The binder covers a largely hydrophobic surface of the target, formed by a long C-terminal helix, a shorter neighbouring helix and a loop containing proline and tryptophan, with charged residues along its rim. The target is a type I restriction modification DNA specificity domain-containing protein from Bacillota. All structures and binding effects described here were computed, and none was measured.

Target sequence: MRAEKQKLFEEGKIKKKDLEIPIVSQGDDNSYYEEVPYKIPENWEWVKLGSIGIWNSGATPPKANCSYYSSATIPWLLTGDLTDSYITNIPNKISELALKETSVKVNPTGSILIAMYGATVGKLGILTFPATTNQACCACSKLFQIEKLYLFYFLMAERNNFKFRAEGGAQPNISKNKIINTFIPLPPLPEQSRIVDKIEESFAIIDALI

Starting binder sequence: MKREEEIAVLEEYARELLKNGPPNEDAFEEILEKIIEYAKEGKISKREALVLIIEFVIEFDWFLSLRKEEER

Here is the predicted structure of the unmutated complex.
């Protein structure tokens, strides 16, 4: 399947666009996990996001219990607080009692956050201090063998693909299950660092000029 | 509508630069300059430009890596 396209590209019979899938990261609907999207170099690997990180949804402590929100000091992120960058401000708080009595979890500094539904679906953030989140946010709190910013930028580029999976119906959403079953093309760590550096250099140029 | 068409023009521009040889630093810089030009002219948004940059950087590294593999 992808091997046929790769061979045709190598013989000069098809163009690079016919191989590339930056717009198409997965197959169509629910059967998108049967094959990897395209051929990659032997020192690259297709991995599922679930295998390279620990992913968990947040929670909302019951609003009827005022003690979960009184004398509150623990940051509790709502998806509207996401910035597509580092997160330095989380105005809402919950109490230590909420942390003890409910399923909400503290995510460590450096966790990558992604909004799963609502008006901000697909929006990202990176924690600069420990925080909890509501249930509309998924947190990746630990990474294995992947650069944090490589994953972060991949998710940013993937956002539209996530949003359009709910075509023809309700407001777009992403599930934790869809996130953990998404394939990412994973080069060796030194290459991931070079990719991130080049992205950030280019972003700095755009930020200075626009 | 118009933004989608402008993105397609940028993608075709990149395709033309890459079709006749392996990608290199000069080809990437030309694509980057075109993306910046489109963003400054309001043909694409800043966010659209950032996403295109991510996609092209990964694609260039992938393509260069595959070509090196084939040379060995």
């Amino acid at each position: 399947m992808r091997a046929e396209k790769q061979k045709l590209f190598e013989e000069g019979k098809i163009k690079k666009k016919d191989l590339e899938i930056p717009i198409v990261s997965q197959g169509d609907d629910n059967s998108y996990y049967e094959e990897v999207p395209y051929k990659i170099p032997e020192n690259w690997e297709w991995v599922k996001l679930g295998s390279i990180g620990i992913w968990n949804s947040g929670a909302t402590p019951p609003k009827a219990n005022c003690s979960y929100y009184s004398s509150a000091t623990i940051p509790w992120l709502l998806t509207g607080d996401l910035t597509d960058s580092y997160i330095t401000n989380i105005p809402n708080k919950i109490s230590e009692l909420a942390l003890k009595e409910t399923s909400v979890k503290v995510n460590p500094t450096g966790s990558i956050l992604i909004a799963m539904y609502g008006a901000t679906v697909g929006k990202l953030g990176i924690l600069t201090f420990p925080a909890t989140t509501n249930q509309a946010c998924c947190a990746c709190s630990k990474l294995f063998q992947i650069e944090k910013l490589y994953l972060f930028y991949f998710l940013m580029a993937e956002r539209n693909n996530f949003k359009f999976r709910a075509e023809g119906g309700a407001q777009p959403n992403i599930s934790k299950n869809k996130i953990i079953n998404t394939f990412i093309p994973l080069p060796p760590l030194p290459e991931q660092s070079r990719i991130v550096d080049k992205i950030e250099e280019s972003f700095a140029i755009i930020d200075a000029l626009i | 509508m118009k933004r989608e068409e402008e993105i397609a023009v940028l993608e075709e521009y990149a395709r033309e630069l890459l079709k006749n040889g392996p990608p290199n630093e000069d080809a990437f810089e030309e694509i980057l300059e075109k993306i910046i030009e489109y963003a400054k002219e309001g043909k694409i948004s800043k966010r659209e430009a950032l996403v295109l940059i991510i996609e092209f950087v990964i694609e260039f590294d992938w393509f260069l890596s595959l070509r090196k593999e084939e040379e060995r």

This 72-residue minibinder laid its third helix along the surface, supported by its second. It served as the initial working design, and each mutant was compared with the working design of the time.

## Mutant 1: Ile58 to Leu

Binder Ile58, in helix 3, rested against target Trp44 and Tyr150. Computed binding went down with leucine. The new side chain kept Tyr150 but exchanged Trp44 for target Ile195, and the binder shifted. Because the two residues are isomers, branching probably mattered more than hydrophobicity here.

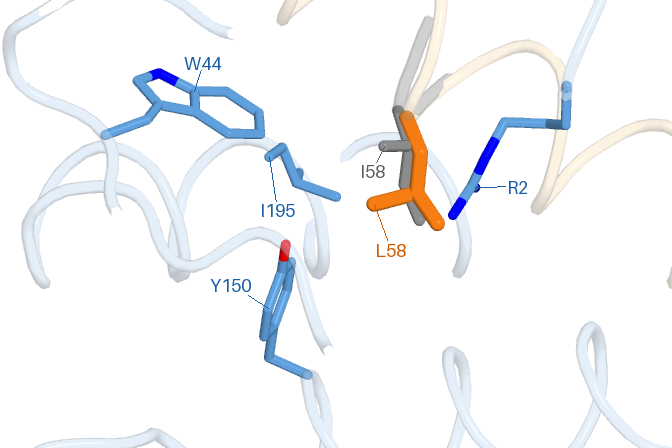
Ile58 to Leu near target Trp44, Tyr150 and Ile195, with the old side chain gray, the new one orange and target residues blue. Dashes in these pictures mark polar contacts in a single prediction; the text counts only contacts that most of the models share.

## Mutant 2: Ala49 to Leu and Glu55 to Asp

In helix 3, Ala49 had no lasting target contact and Glu55 grazed target Ala157. The modelled interaction got weaker. Asp55 still grazed Ala157, while Leu49 reached target Ile206, which binder Lys46 and Leu50 no longer touched. Leucine may have displaced its neighbours, although neither mutation was tested alone.

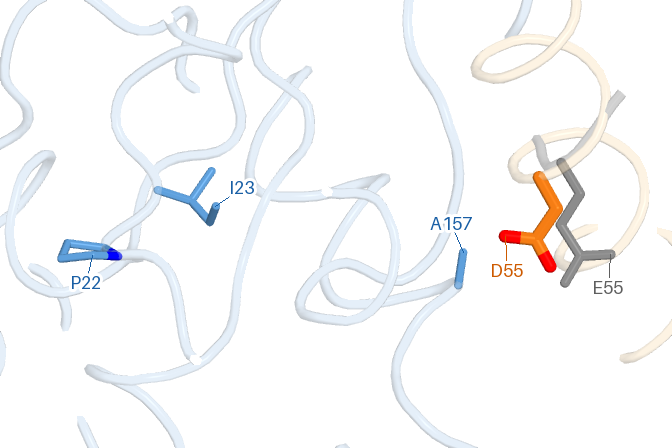
Glu55 to Asp near target Pro22, Ile23 and Ala157.

## Mutant 3: Leu18 to Gln and Ala49 to Phe

Neither Leu18, in helix 1, nor Ala49 contacted the target consistently. By the model, this mutant was far less likely to bind. Gln18 made no stable contact, Phe49 met target Ile206, and the binder moved. Crowding at position 49 would fit both substitutions there, but polar Gln18 could also have disturbed the fold.

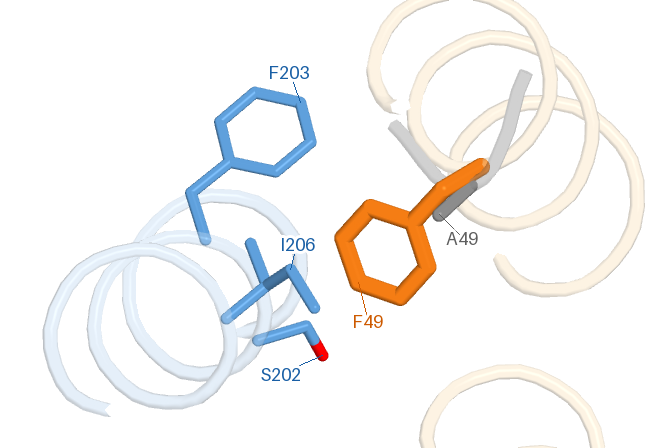
Ala49 to Phe near target Ser202, Phe203 and Ile206.

## Mutant 4: Arg47 to Phe

Arg47, early in helix 3, lay near the similarly charged target Arg159. Computed binding hardly changed, and arginine was kept. Phe47 leaned on target Met156 and Arg159, but the binder shifted and lost contacts elsewhere, perhaps offsetting any relief from repulsion.

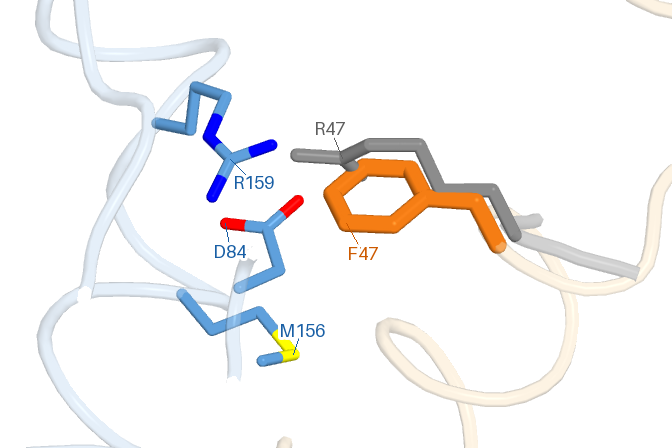
Arg47 to Phe near target Asp84, Met156 and Arg159.

## Mutant 5: Glu59 to Tyr

Glu59, in helix 3, only brushed target Lys16. Tyrosine was predicted to destabilize the complex. It found no regular partner, and the salt bridge from binder Glu25 to target Lys198 disappeared. Losing a negative charge near Lys16 may have contributed.

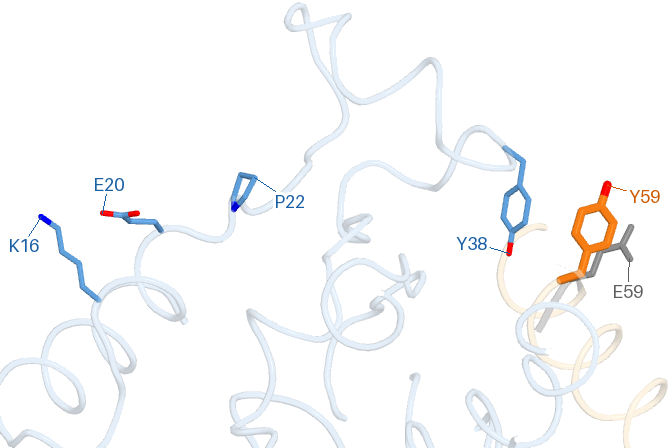
Glu59 to Tyr near target Lys16, Glu20, Pro22 and Tyr38.

## Mutant 6: Glu70 to Leu

Near the binder's C-terminus, Glu70 lay against target Glu10. Leucine made the modelled interaction weaker. It only skimmed target Lys39, and the binder changed position. This polar edge probably offered little burial for a hydrophobic side chain.

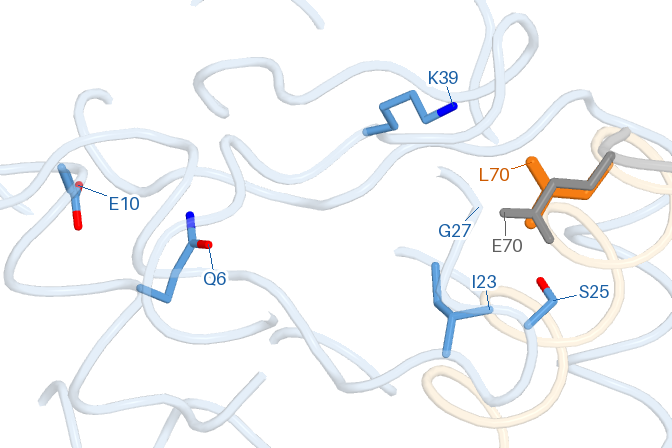
Glu70 to Leu near target Gln6, Glu10 and Lys39.

## Mutant 7: Trp62 to Asp

Trp62, in helix 3, touched target Leu19, Ile40, Pro41 and Trp44 and hydrogen-bonded to the backbone of target Lys39. Computed binding fell. Asp62 retained Ile40, Pro41 and Trp44 but lost Leu19 and the hydrogen bond. Placing a carboxylate among nonpolar groups probably carried a desolvation cost.

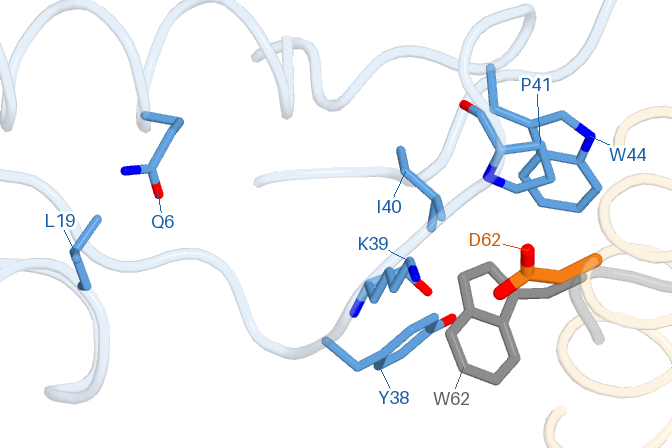
Trp62 to Asp near target Leu19, Lys39, Ile40, Pro41 and Trp44.

## Mutant 8: Glu70 to Trp

Glu70, the neighbour of target Glu10, was next replaced with a large aromatic residue. The mutant was less likely to bind, by the model. Like leucine, tryptophan merely grazed target Lys39 as the binder shifted, again suggesting that this edge did not reward hydrophobic bulk.

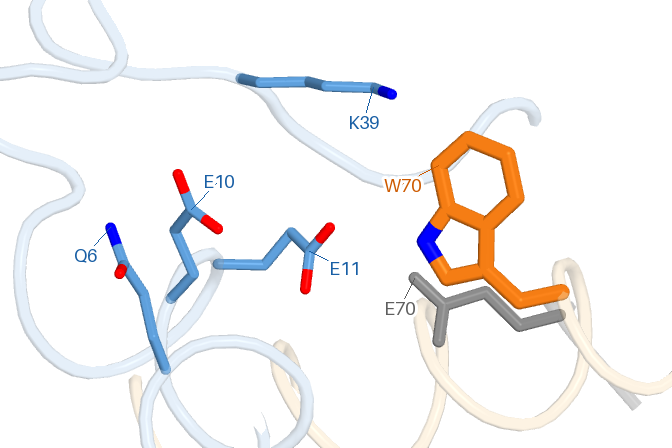
Glu70 to Trp near target Gln6, Glu10, Glu11 and Lys39.

## Mutant 9: Glu70 to Lys

This mutation reversed the charge beside target Glu10. The modelled interaction was essentially unchanged, and glutamate stayed. Lys70 formed no persistent target contact. Taken together, the substitutions suggested that polarity mattered more here than the sign of the charge.

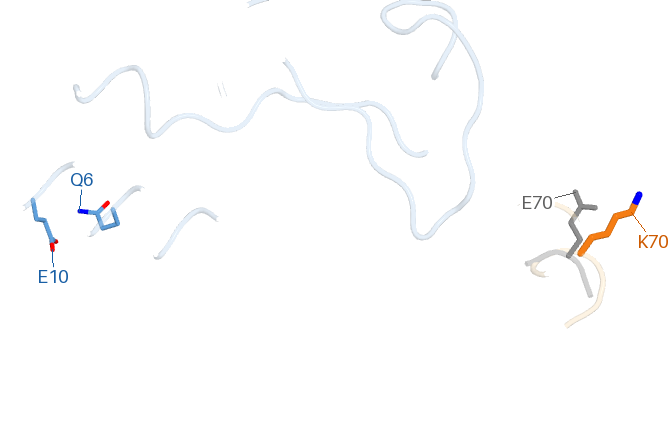
Glu70 to Lys near target Gln6 and Glu10.

## Mutant 10: Lys40 to Asn and Ile53 to Tyr

Lys40, in helix 2, touched target Ile210, while Ile53, in helix 3, sat against target Ser202, Phe203 and Ile206. Computed binding dropped sharply. The binder could not be placed reliably, so its new contacts were unknown. Tyrosine may have been too large for this central position, but the mutations were not separated.

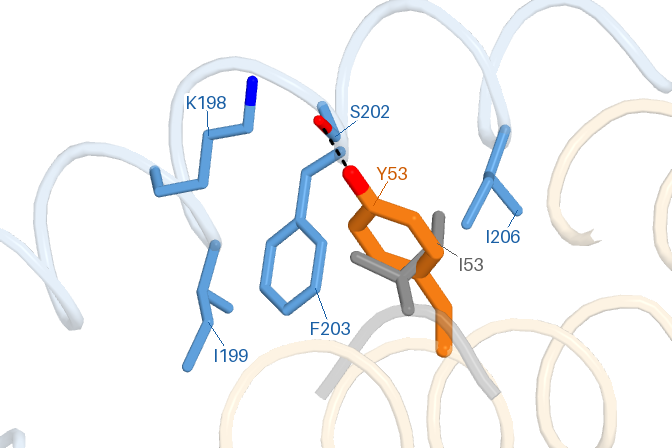
Ile53 to Tyr near target Ser202, Phe203 and Ile206.

## Mutant 11: Lys46 to Ile

At the start of helix 3, Lys46 lay along target Ile206 and formed a salt bridge with target Asp207. The mutation was predicted to destabilize the complex. Ile46 preserved only the Ile206 contact, pointing to the lost charge pair as the likely cause.

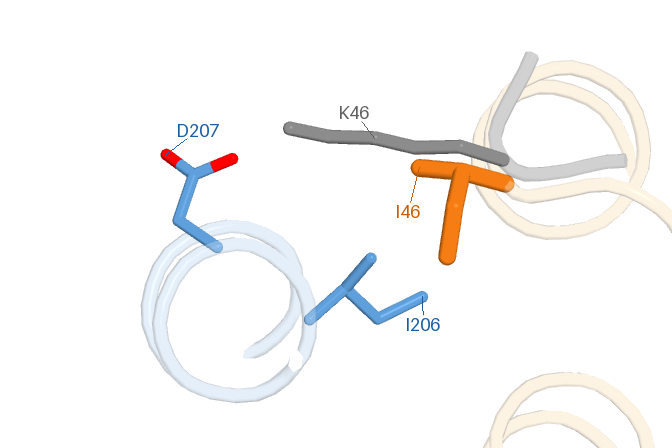
Lys46 to Ile near target Ile206 and Asp207.

## Mutant 12: Glu69 to Phe

Glu69, late in helix 3, contacted target Pro41 and Glu42, hydrogen-bonding to the latter's backbone despite their like charges. With phenylalanine, computed binding went down. The ring touched only Glu42 and the binder shifted, so a wholly nonpolar side chain seemed poorly suited to this rim.

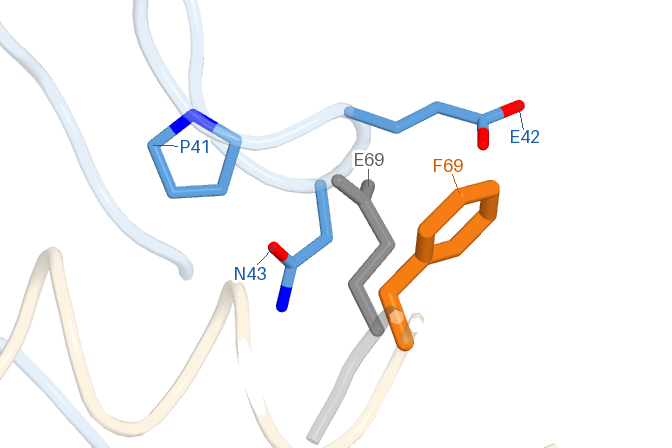
Glu69 to Phe near target Pro41, Glu42 and Asn43.

## Mutant 13: Ile54 to Thr

Midway along helix 3, Ile54 nestled among target Tyr153, Met156, Ala157, Ile199 and Phe203. The modelled interaction became much weaker. Thr54 no longer reached Met156 or Phe203, and the binder moved, losing helix 2 contacts with target Lys198 and Leu209. The smaller, polar residue probably underfilled this hydrophobic pocket.

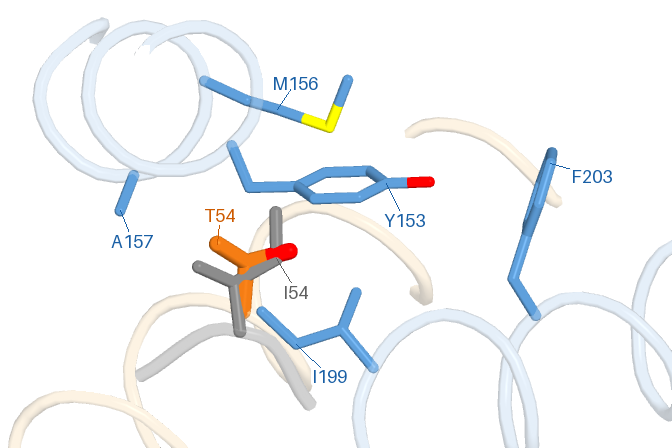
Ile54 to Thr near target Tyr153, Met156, Ala157, Ile199 and Phe203.

## Mutant 14: Glu16 to Asp

Glu16, in helix 1, had no sustained contact with the target. Computed binding went up, and this mutant became the working design. Asp16 also lacked a steady partner, so the contacts did not explain the gain.

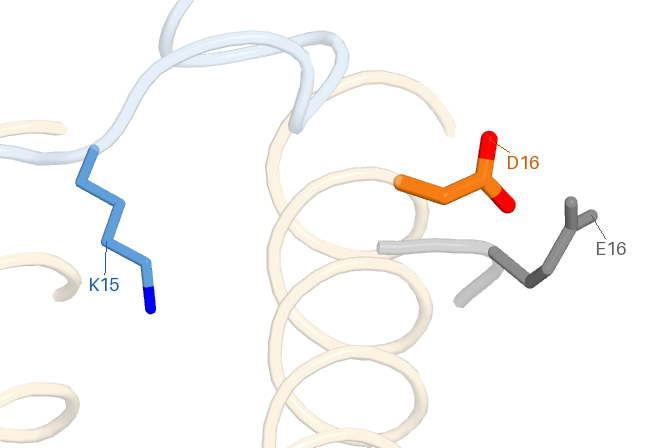
Glu16 to Asp near target Lys15.

## Mutant 15: Glu69 to His

Glu69 still touched target Pro41 and hydrogen-bonded to the backbone of target Glu42. The mutant was about as likely to bind, by the model, and was not carried forward. His69 only brushed target Pro41 and Asn43. The hydrogen bond thus appeared dispensable, and histidine's polarity may explain why it was tolerated where phenylalanine was not.

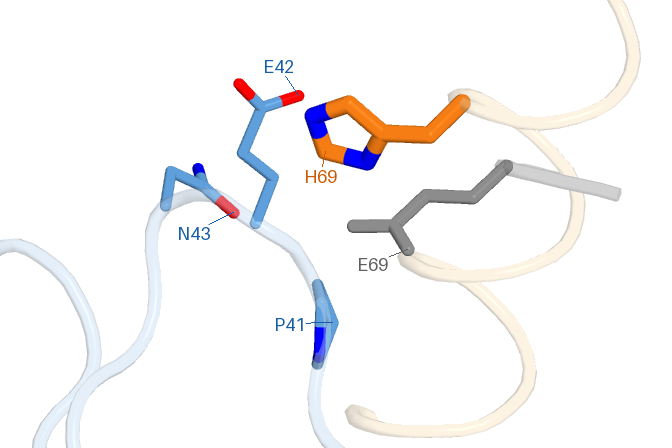
Glu69 to His near target Pro41, Glu42 and Asn43.

## Mutant 16: Trp62 to Leu

In the working design, now carrying Asp16, Trp62 lay against target Tyr38, Pro41 and Trp44. Leucine was predicted to stabilize the complex greatly and was adopted. It kept Tyr38 and Trp44, while binder Phe60 gained target Lys198 and binder Leu66 gained target Ile40. Binder Glu29 and Ser65 lost polar bonds to target Lys198 and Glu191, respectively. A compact residue that, unlike aspartate, remained hydrophobic may have let the helix seat better.

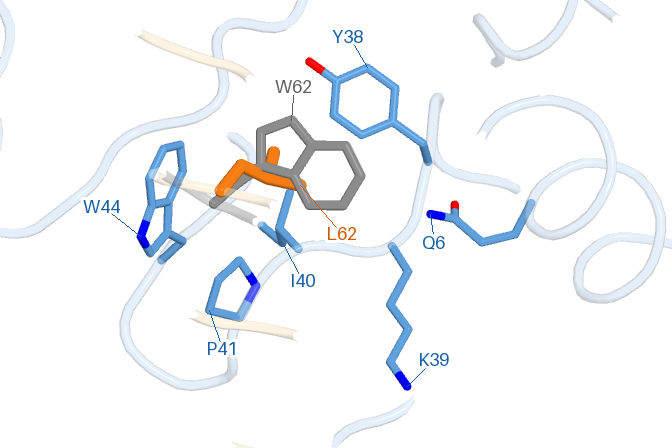
Trp62 to Leu near target Tyr38, Ile40, Pro41 and Trp44.

## Mutant 17: Leu50 to Tyr and Asp61 to Tyr

In helix 3, Leu50 touched target Phe203 and Ile206, while Asp61 contacted target Trp44, Ile195 and the similarly charged Glu191. The modelled interaction got stronger, and both mutations were kept. Tyr50 preserved leucine's contacts and added a hydrogen bond to target Asp207. Tyr61 spread across target Glu191, Arg194, Ile195 and Lys198 without the charge repulsion. Either change, or both, could have produced the gain.

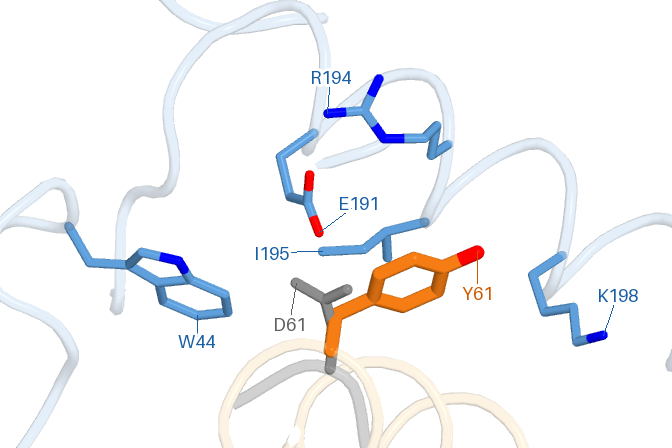
Asp61 to Tyr near target Trp44, Glu191, Arg194, Ile195 and Lys198.

## Final design and target preferences

Mutant 17 was the best design overall, combining Asp16, Tyr50, Tyr61 and Leu62. Its interface was modelled with confidence, and its computed binding was far above that of the starting binder.

Final binder sequence: MKREEEIAVLEEYARDLLKNGPPNEDAFEEILEKIIEYAKEGKISKREAYVLIIEFVIEFYLFLSLRKEEER

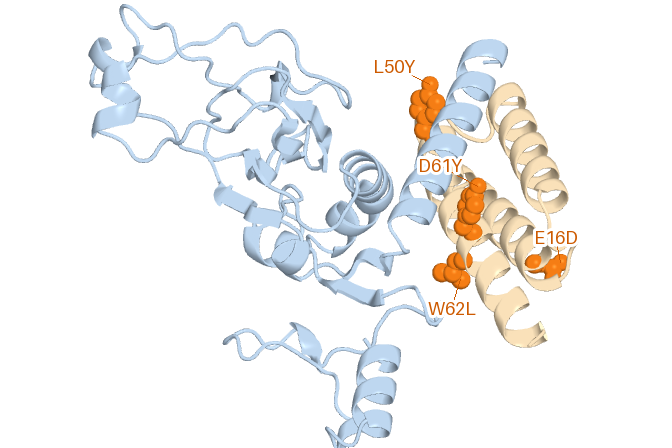
The final complex, with the target pale blue, the binder pale orange and side chains differing from the start shown as orange spheres.

The predictions favored a closely fitted hydrophobic face on binder helix 3. Ile54 filled the pocket between target Tyr153, Met156 and Phe203, and Ile58 met target Trp44 and Tyr150, flanked by binder Ile53 and Val57 on the target's long helix. Beside target Tyr38 and Trp44, binder position 62 did best with a medium-sized aliphatic residue. At the rim, the model favored binder Lys46 paired with target Asp207, and tyrosines at binder positions 50 and 61, tested only together.

The predictions disfavored a small polar residue at binder position 54, altered branching at 58, tyrosine at 59, aspartate at 62, and hydrophobic replacements at 46, 69 and 70. Added bulk at 49 and 53 was also suspect, although that evidence came only from double mutants.